The target is the CRISPR system Cms protein Csm2 from Cardiobacterium hominis.

Target sequence: MNVNLKDIQLQAPLQANIFSDIAARAAEDISQNKEQNKASQIRKYYDELLLWHNKIQQEQGDEARQKKYHDAAPFIQMLKAKVAYARGRKSGGKTLLDDNFVAIFNRLIDQISDPATLKNAKLFFEAMLGYRKAYETKNS

Starting antibody Fv, numbered sequentially along each chain: VH: QVQLLESGAELARPGASVKLSCKASGYDFGVYETQWVRQRPGQGLEWIGAIFPLFGIIRYSQKFKGKATLTADTSSSTASMQLSSLASEDSAVYYCARRHFRNDYWGQGTSVTVSS VL: DIQMTQSPSSLSASLGGKVTITCKANQDVGKYAAWYQHKPGKGPRLLIYYSSKRASGISSRFSGSGSGRDYSFSISNLEPEDAATYYCLQYYYFPYTFGGGTKLEIK

Predicted starting complex, target first:
């Protein structure tokens, strides 16, 4: 795997290249097999992070956002189980998600502990999707 | 092919402002971070700042806060740097670059000369 | 800001030889050190990233190593076109910071 999972640190202060070089390496790692980690299969996990981020940001004030995060935290953590389930499912003889995506995604979820780190996880995933799309146009 | 084409040389008086441009081609400009670096005569490379259009992230070296203003126009794939309150120490060659973890592309450099 | 102390500031070496340049960071920057070649009238050229990985299309004559605070860069089998100024760069935290540079002359 090109990315070192330990370099994915979402707690401030952030590495300068967290959403650039590190996310780009992660994007390469999830793009190794065209039959796995299809955009339709991985974007829904981004959408779940975005949904929770938006719900928390609707609260006014840091205390209210923190309380909303605490209420949301079990459901954010549940995304790891959803990814593990998808890792075990097959289509055409291959699993829907590969080990690289599962490892990177679990690392992102493990780094979430508050509204700010949730935002950073969402941004990292967004950057990773952006680089993956850019890599696809590189071949055409 | 990836290319960064910088604007032409600038001659300015002290206290003036100039705007340098960097036109990108051959890649998805908005997804990549664009950086600015300068070299004063007889000196080494100095990092000025970076702009990341996808996230709206702009960062400056402390030395260049208030001196440089970075912008990006994704519709024209152009990064720009405005240098304000020019002084003789701002005379330098200014480079733009697209940095990616194993690939860099650099502009040819824009000479800025500040003379009274 | 993170300081990158580069040494030596200049070097003279013979064709076919080997040189080594060092950088020391004043705080931990992990493997996020890079090495650049810069010639007058041209933009800088990335040689090494992530402390030890060669950039795309870069000859195996160029190598790098290090982690934490101490970084090394070497050019083996020196060629005339290697005459240039070489810079280390840390890119772990903003602002990115270059070392002072090493001017390499080929005899």
């Amino acid at each position: 795997m090109n990315v070192n999972l330990k370099d994915i640190q979402l707690q401030a202060p952030l590495q300068a290249n967290i959403f650039s070089d590190i996310a780009a390496r992660a994007a390469e790692d999830i793009s190794q097999n065209k039959e796995q980690n299809k955009a339709s299969q991985i974007r829904k996990y981004y959408d779940e992070l975005l949904l929770w981020h938006n719900k928390i940001q609707q609260e006014q004030g840091d205390e209210a956002r923190q309380k909303k995060y605490h209420d949301a935290a079990p459901f954010i953590q549940m995304l790891k189980a959803k990814v593990a389930y998808a890792r075990g499912r097959k289509s055409g003889g291959k699993t829907l998600l590969d080990d690289n995506f599962v490892a990177i995604f679990n690392r992102l979820i493990d780094q979430i502990s508050d509204p700010a780190t949730l935002k950073n996880a969402k941004l990292f995933f967004e950057a990773m999707l952006g680089y993956r799309k850019a890599y696809e146009t590189k071949n055409s | 092919q990836v290319q960064l084409l910088e604007s032409g040389a600038e001659l300015a008086r002290p206290g003036a402002s100039v705007k340098l441009s960097c036109k990108a081609s051959g890649y998805d400009f908005g997804v990549y971070e664009t950086q600015w670096v300068r070299q004063r005569p007889g000196q080494g490379l100095e990092w000025i700042g970076a702009i990341f259009p996808l996230f709206g992230i702009i960062r400056y070296s402390q030395k260049f806060k208030g001196k440089a203003t970075l912008t990006a126009d994704t519709s024209s794939s152009t990064a720009s740097m405005q240098l304000s309150s020019l002084a003789s120490e701002d005379s330098a060659v200014y480079y733009c670059a697209r940095r990616h973890f194993r690939n860099d592309y650099w502009g040819q450099g824009t000479s800025v000369t500040v003379s009274s | 800001d993170i300081q990158m102390t580069q040494s030596p500031s200049s070097l003279s070496a013979s064709l076919g030889g080997k040189v080594t340049i060092t950088c020391k960071a004043n705080q931990d920057v992990g493997k996020y050190a890079a090495w650049y070649q810069h010639k007058p009238g041209k933009g800088p050229r990335l040689l090494i990233y992530y402390s030890s990985k060669r950039a795309s299309g870069i000859s195996s004559r160029f190598s790098g190593s290090g982690s934490g605070r101490d970084y090394s860069f070497s050019i083996s089998n020196l060629e005339p076109e290697d005459a240039a100024t070489y810079y280390c760069l840390q890119y772990y935290y903003f602002p990115y910071t270059f070392g002072g540079g090493t001017k390499l002359e080929i005899k």

Binding was never measured; every structure and effect described here is a computed prediction.

## Step 1: Light 92 and 96

Problem: Do light Y92I and Y96G together help or harm predicted binding?

Solution: Neither, really. Ile92 keeps tyrosine's packing on target Gln15 and backbone hydrogen bond with Ala16, while Gly96 gives up packing on Ala16. Heavy-chain contacts are both gained and lost. The starting design remains the running best.

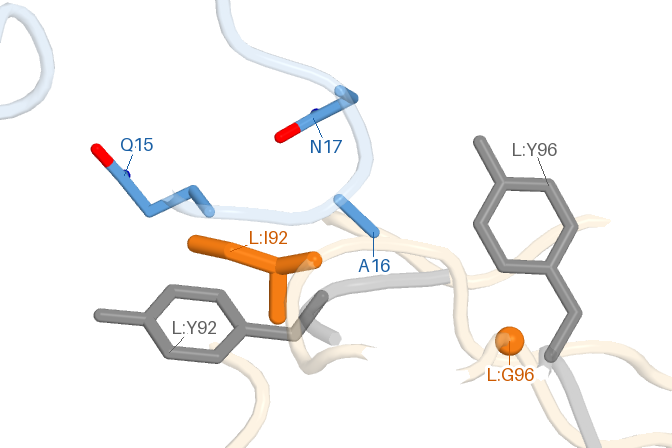
Light Y92I and Y96G near target Gln15, Ala16 and Asn17, with old side chains gray, new ones orange and the target blue. Here and below, any dashes link polar atoms that lie close in one sampled model; some don't hold up in repeat predictions, and the text doesn't count them.

## Step 2: Heavy 31 and light 93

Problem: Do heavy V31E and light Y93M make the modelled binder stickier?

Solution: No, far less sticky. Val31 packed on target Tyr131 and hydrogen-bonded to it through its backbone; Tyr93 packed on target Gln15. The variant cannot be placed reliably, so neither mutation can be singled out. Both are dropped.

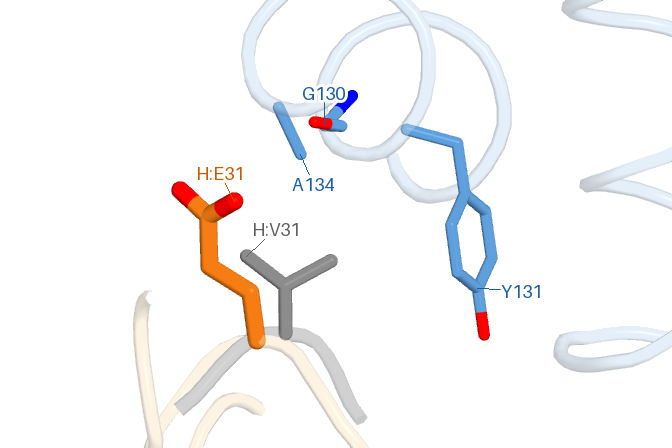
Heavy V31E, laid onto the earlier pose, near target Gly130, Tyr131 and Ala134.

## Step 3: Light 96

Problem: Will light Y96W let the binder engage more strongly in the prediction?

Solution: No, about as strongly. The larger ring loses tyrosine's contact with target Ala16, so its bulk seems to add nothing. Tyr96 stays.

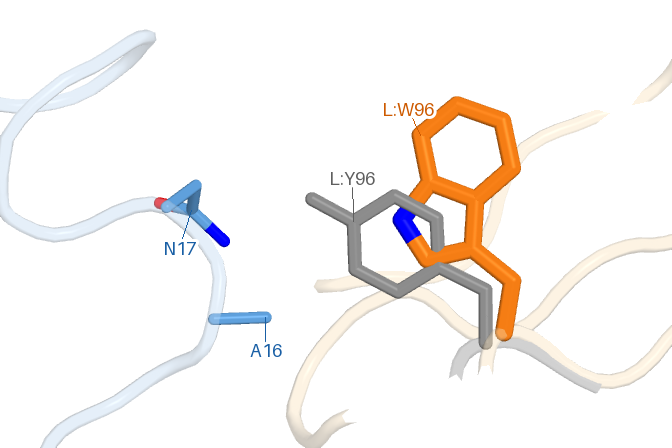
Light Y96W near target Ala16 and Asn17.

## Step 4: Light 96

Problem: What does light Y96F do to the computed strength of the complex?

Solution: Strengthens it. Phenylalanine still packs on target Ala16, and light Tyr32 gains a hydrogen bond to target Gln15. A ring of similar size without the hydroxyl may better suit alanine's nonpolar methyl group. This becomes the running best.

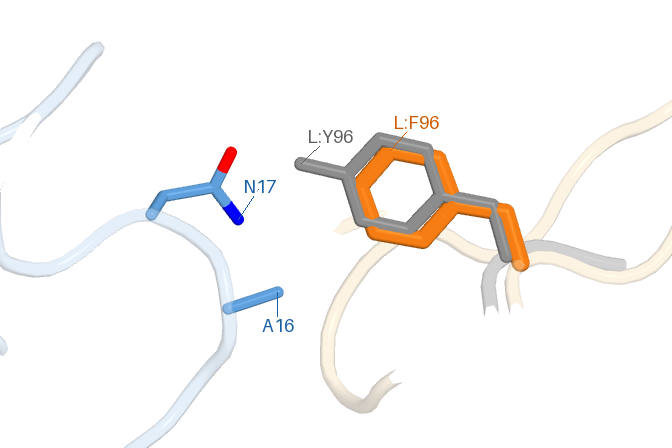
Light Y96F near target Ala16 and Asn17.

## Step 5: Light 50

Problem: What consequence does light Y50N have for predicted binding?

Solution: Binding becomes weaker. Tyr50 hydrogen-bonded to target Asp7 and packed on Arg25. The shorter asparagine only grazes Arg25, and light Lys31 now lies near that arginine, where their positive charges may repel. Tyr50 stays.

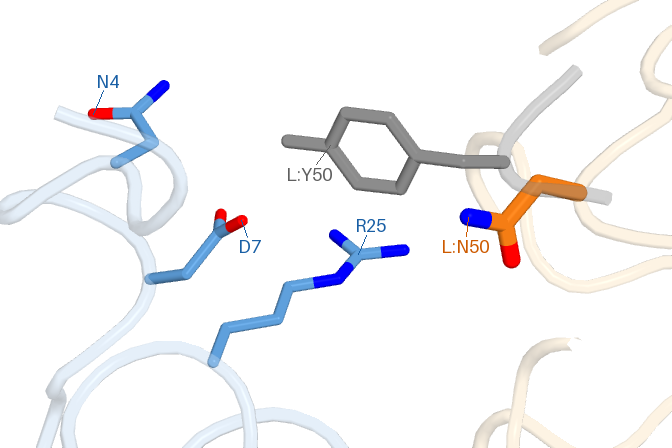
Light Y50N near target Asn4, Asp7 and Arg25.

## Step 6: Heavy 100

Problem: Does heavy H100D help or harm modelled binding?

Solution: It harms it greatly. His100 packed on target Tyr131, and with aspartate no dependable pose emerges. Losing the ring may be the cause, perhaps compounded by negative charge near target Asp21. His100 stays.

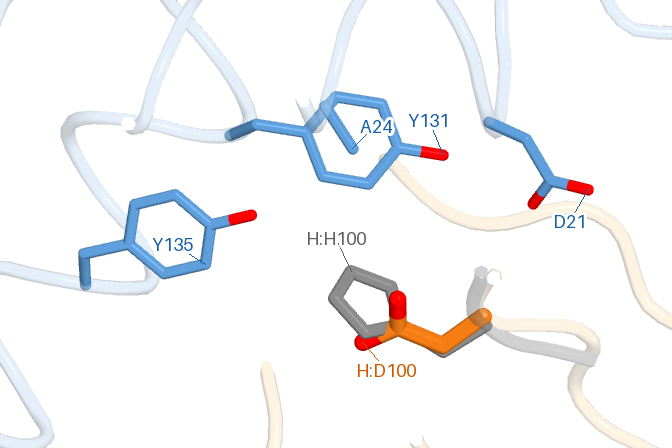
Heavy H100D near target Asp21, Ala24, Tyr131 and Tyr135.

## Step 7: Heavy 101 and light 32

Problem: Are heavy F101Y and light Y32K predicted to make the binder stickier?

Solution: No, far less sticky. Phe101 lay against target Asp21, Ala24, Arg25 and Glu28. Light Tyr32 hydrogen-bonded to target Asp7 and Gln15 and packed on both, plus Asn17. The variant's placement is uncertain, and this step cannot separate the mutations. Neither is kept.

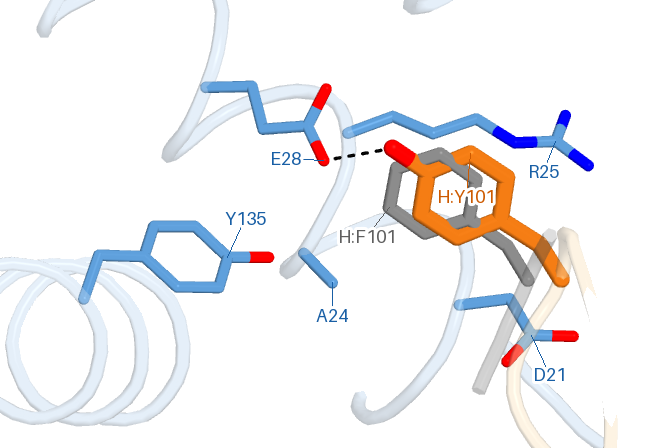
Heavy F101Y near target Asp21, Ala24, Arg25 and Glu28.

## Step 8: Heavy 27

Problem: Will heavy Y27R let the modelled binder engage more strongly?

Solution: No, far less strongly, and without a trustworthy pose. Tyr27 only brushed target Asn139, so contacts do not explain this. Its ring may support the shape of CDR-H1. Tyr27 stays.

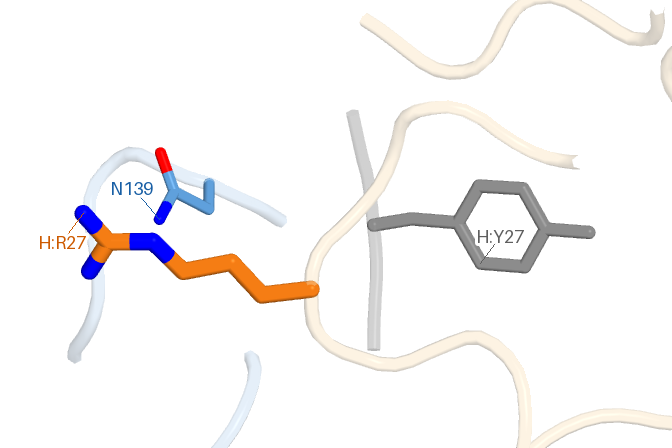
Heavy Y27R, laid onto the earlier pose, near target Asn139.

## Step 9: Heavy 101

Problem: What does heavy F101R do to the predicted strength of the complex?

Solution: Weakens it. Arginine trades the ring's broad packing for salt bridges with target Asp21 and Glu28, but sits near positively charged Arg25. Heavy Arg102 also loses its own bridge to Glu28. This mixed-charge helix face seems to prefer a ring, and Phe101 stays.

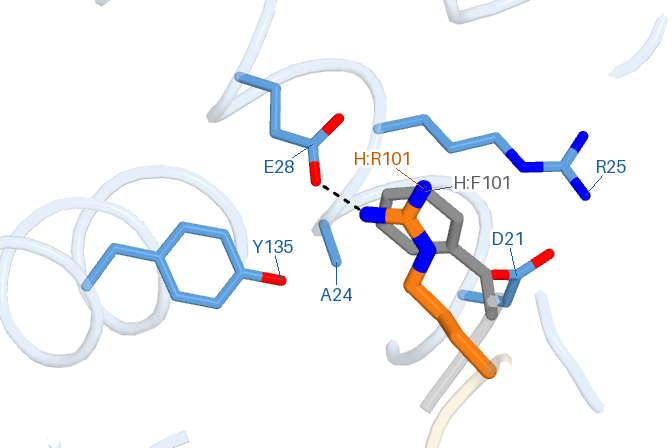
Heavy F101R near target Asp21, Arg25 and Glu28.

## Step 10: Heavy 27 and 99

Problem: What consequence do heavy Y27G and R99Y have for computed binding?

Solution: Binding becomes much weaker. Tyr99 packs on target Asp21 and Tyr131, where arginine only skimmed Asp21, but light Tyr93 loses target Leu14 and Gln15. Gly27 makes no lasting contact. Removing that ring may again unsettle CDR-H1, though either mutation could be responsible. Both are dropped.

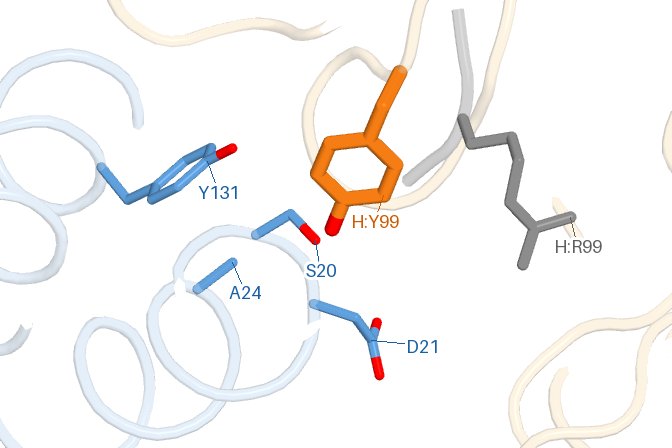
Heavy R99Y near target Ser20, Asp21 and Tyr131.

## Step 11: Heavy 31 and 101

Problem: Do heavy V31L and F101Y help or harm predicted binding?

Solution: They help. The longer Leu31 keeps valine's contacts with target Tyr131 and also reaches Gly130. Tyr101 preserves the ring's packing and adds hydrogen bonds to target Glu28 and, through its backbone, Asp21. Either or both could account for the gain. Both join the running best.

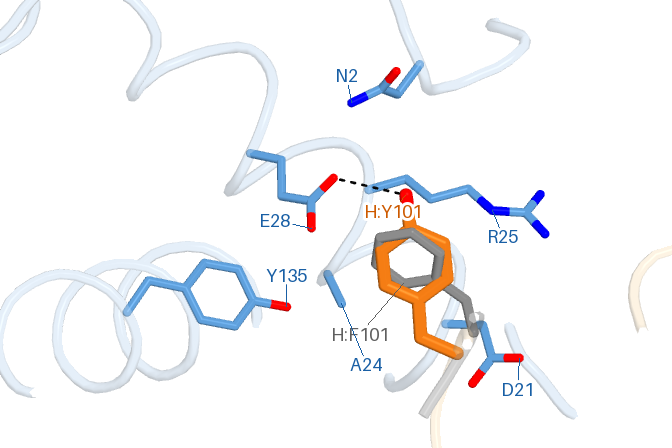
Heavy F101Y near target Asp21, Ala24, Arg25 and Glu28.

## Step 12: Light 32

Problem: Does light Y32K make the modelled binder stickier?

Solution: No, far less sticky. Lysine keeps the hydrogen bond to target Gln15 but loses the one to Asp7 and all the ring's packing. Heavy Arg99 also lets go of target Asn17 and Asp21. This suggests Y32K drove the loss in step 7. Tyr32 stays.

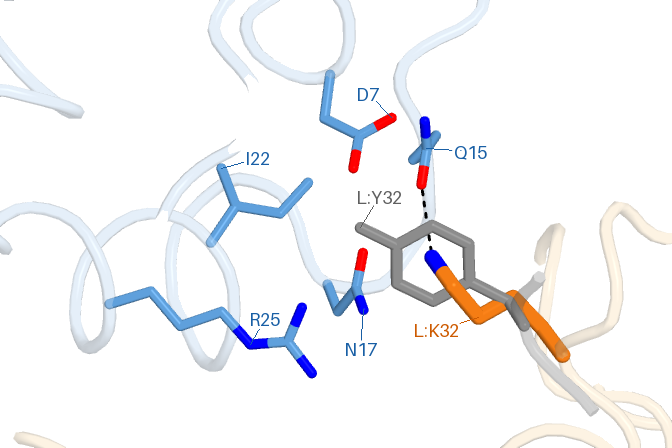
Light Y32K near target Asp7, Gln15 and Asn17.

## Step 13: Heavy 100 and light 54

Problem: Will heavy H100N and light R54L give stronger predicted engagement?

Solution: No, far weaker. His100 packed on target Ser20 and Tyr131, whereas asparagine hardly reaches Asp21. Light 54 has no stable target contact before or after. Given step 6, the missing histidine ring is the likelier cause. Both mutations are dropped.

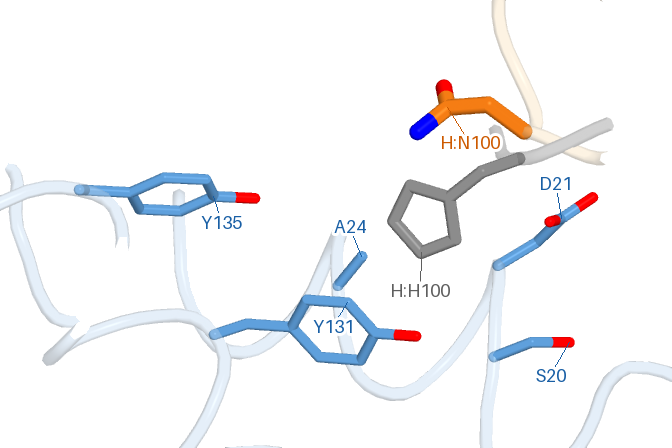
Heavy H100N near target Ser20, Asp21 and Tyr131.

## Step 14: Heavy 52 and light 32

Problem: What do heavy F52L and light Y32D do to the modelled strength of the complex?

Solution: Weaken it greatly. Leu52 loses phenylalanine's packing on target Phe19. Asp32 hydrogen-bonds to target Gln15 and Asn17 but loses the Asp7 bond and the ring's packing. Polar contacts seem a poor substitute, though the two mutations' shares are unknown. Neither is kept.

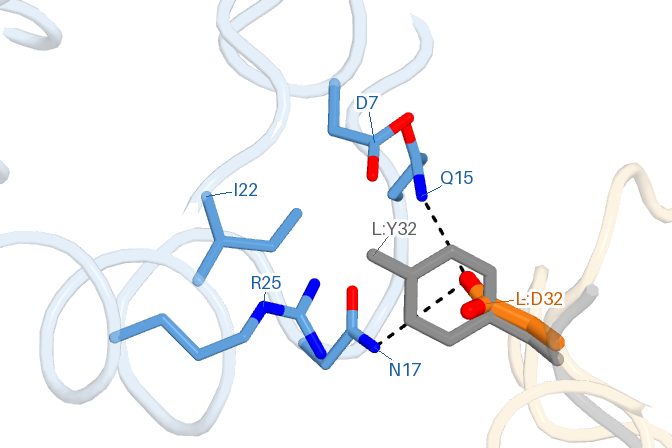
Light Y32D near target Asp7, Gln15 and Asn17.

## Step 15: Light 50

Problem: What consequence does light Y50M have for predicted binding?

Solution: Essentially none. Methionine loses the hydrogen bond to target Asp7 but, unlike asparagine in step 5, still packs on Arg25. That packing appears to matter more than the bond. The running best keeps Tyr50.

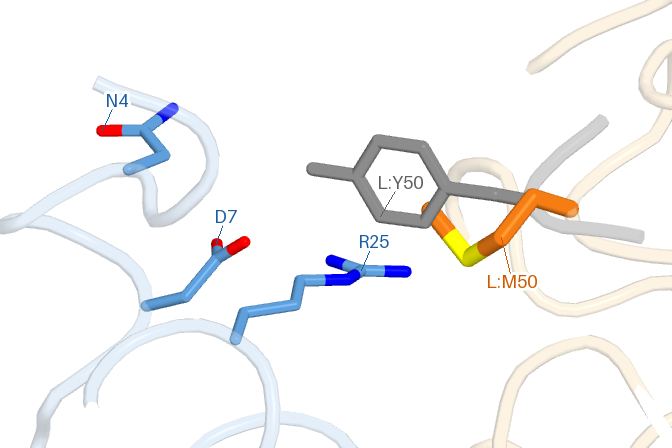
Light Y50M near target Asn4, Asp7 and Arg25.

## Step 16: Heavy 33 and 52

Problem: Do heavy E33F and F52Y help or harm computed binding?

Solution: They help. Glu33 scarcely met target Ala16 and Ser20, whereas Phe33 packs on Ser20. Tyr52 retains the packing on target Phe19 and adds hydrogen bonds to Phe19's backbone and Tyr131. Closer packing and a well-placed hydroxyl may both contribute. Both join the running best.

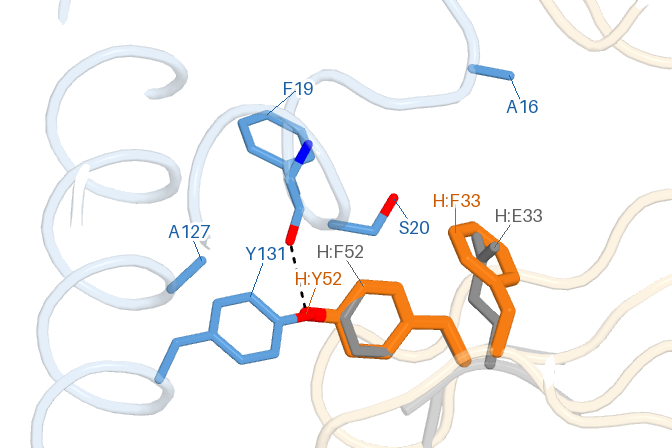
Heavy F52Y and E33F near target Ala16, Phe19, Ser20 and Tyr131.

## Step 17: Light 94

Problem: Is light F94Y predicted to make the binder stickier?

Solution: No, less sticky. Both rings pack on target Ala16, and the hydroxyl gains no hydrogen bond to the target. Heavy Leu31 loses its packing on target Tyr131, a distant change that local contacts do not explain. Phe94 stays.

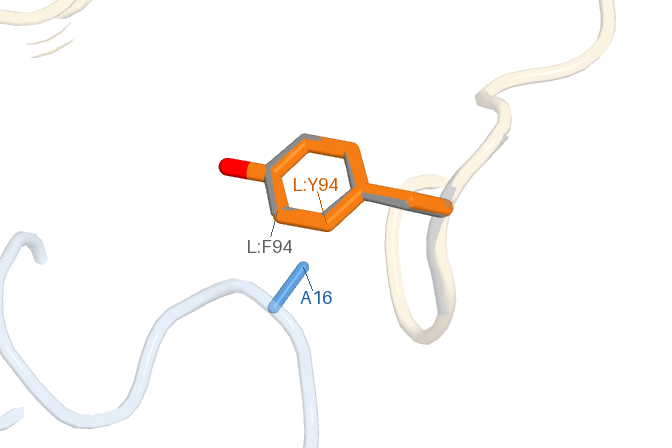
Light F94Y near target Ala16.

## What the target wants

The best design overall comes from step 16. It carries heavy V31L, E33F, F52Y and F101Y plus light Y96F, and is predicted to bind far better than the start, with a confidently modelled interface.

Final sequence: VH: QVQLLESGAELARPGASVKLSCKASGYDFGLYFTQWVRQRPGQGLEWIGAIYPLFGIIRYSQKFKGKATLTADTSSSTASMQLSSLASEDSAVYYCARRHYRNDYWGQGTSVTVSS VL: DIQMTQSPSSLSASLGGKVTITCKANQDVGKYAAWYQHKPGKGPRLLIYYSSKRASGISSRFSGSGSGRDYSFSISNLEPEDAATYYCLQYYYFPFTFGGGTKLEIK

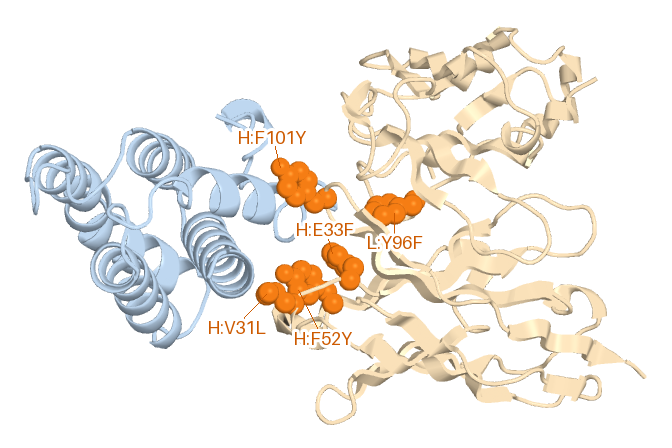
The final complex, with the target pale blue, the binder pale orange and side chains that differ from the start as orange spheres.

The predictions favor broad packing, mostly by rings. Heavy Leu31, Phe33, Tyr52 and His100 cover the patch around target Phe19, Ser20 and Tyr131, beside heavy Tyr32 and Phe55. Heavy Tyr101 lies along the helix bearing target Asp21, Arg25 and Glu28, while heavy Arg99 and Arg102 pair with its acids.

On the light chain, they favor tyrosine at 32 against target Asp7, Gln15 and Asn17, and a side chain at 50 long enough to pack on Arg25. Beside target Ala16, phenylalanine beats tyrosine at both 94 and 96, so hydroxyls seem worthwhile only where they find partners.

The predictions disfavor replacing the rings at heavy 100, heavy 101, light 32 or light 50 with the charged or small polar side chains tried here. They also favor keeping heavy Tyr27, despite its slight contact with the target.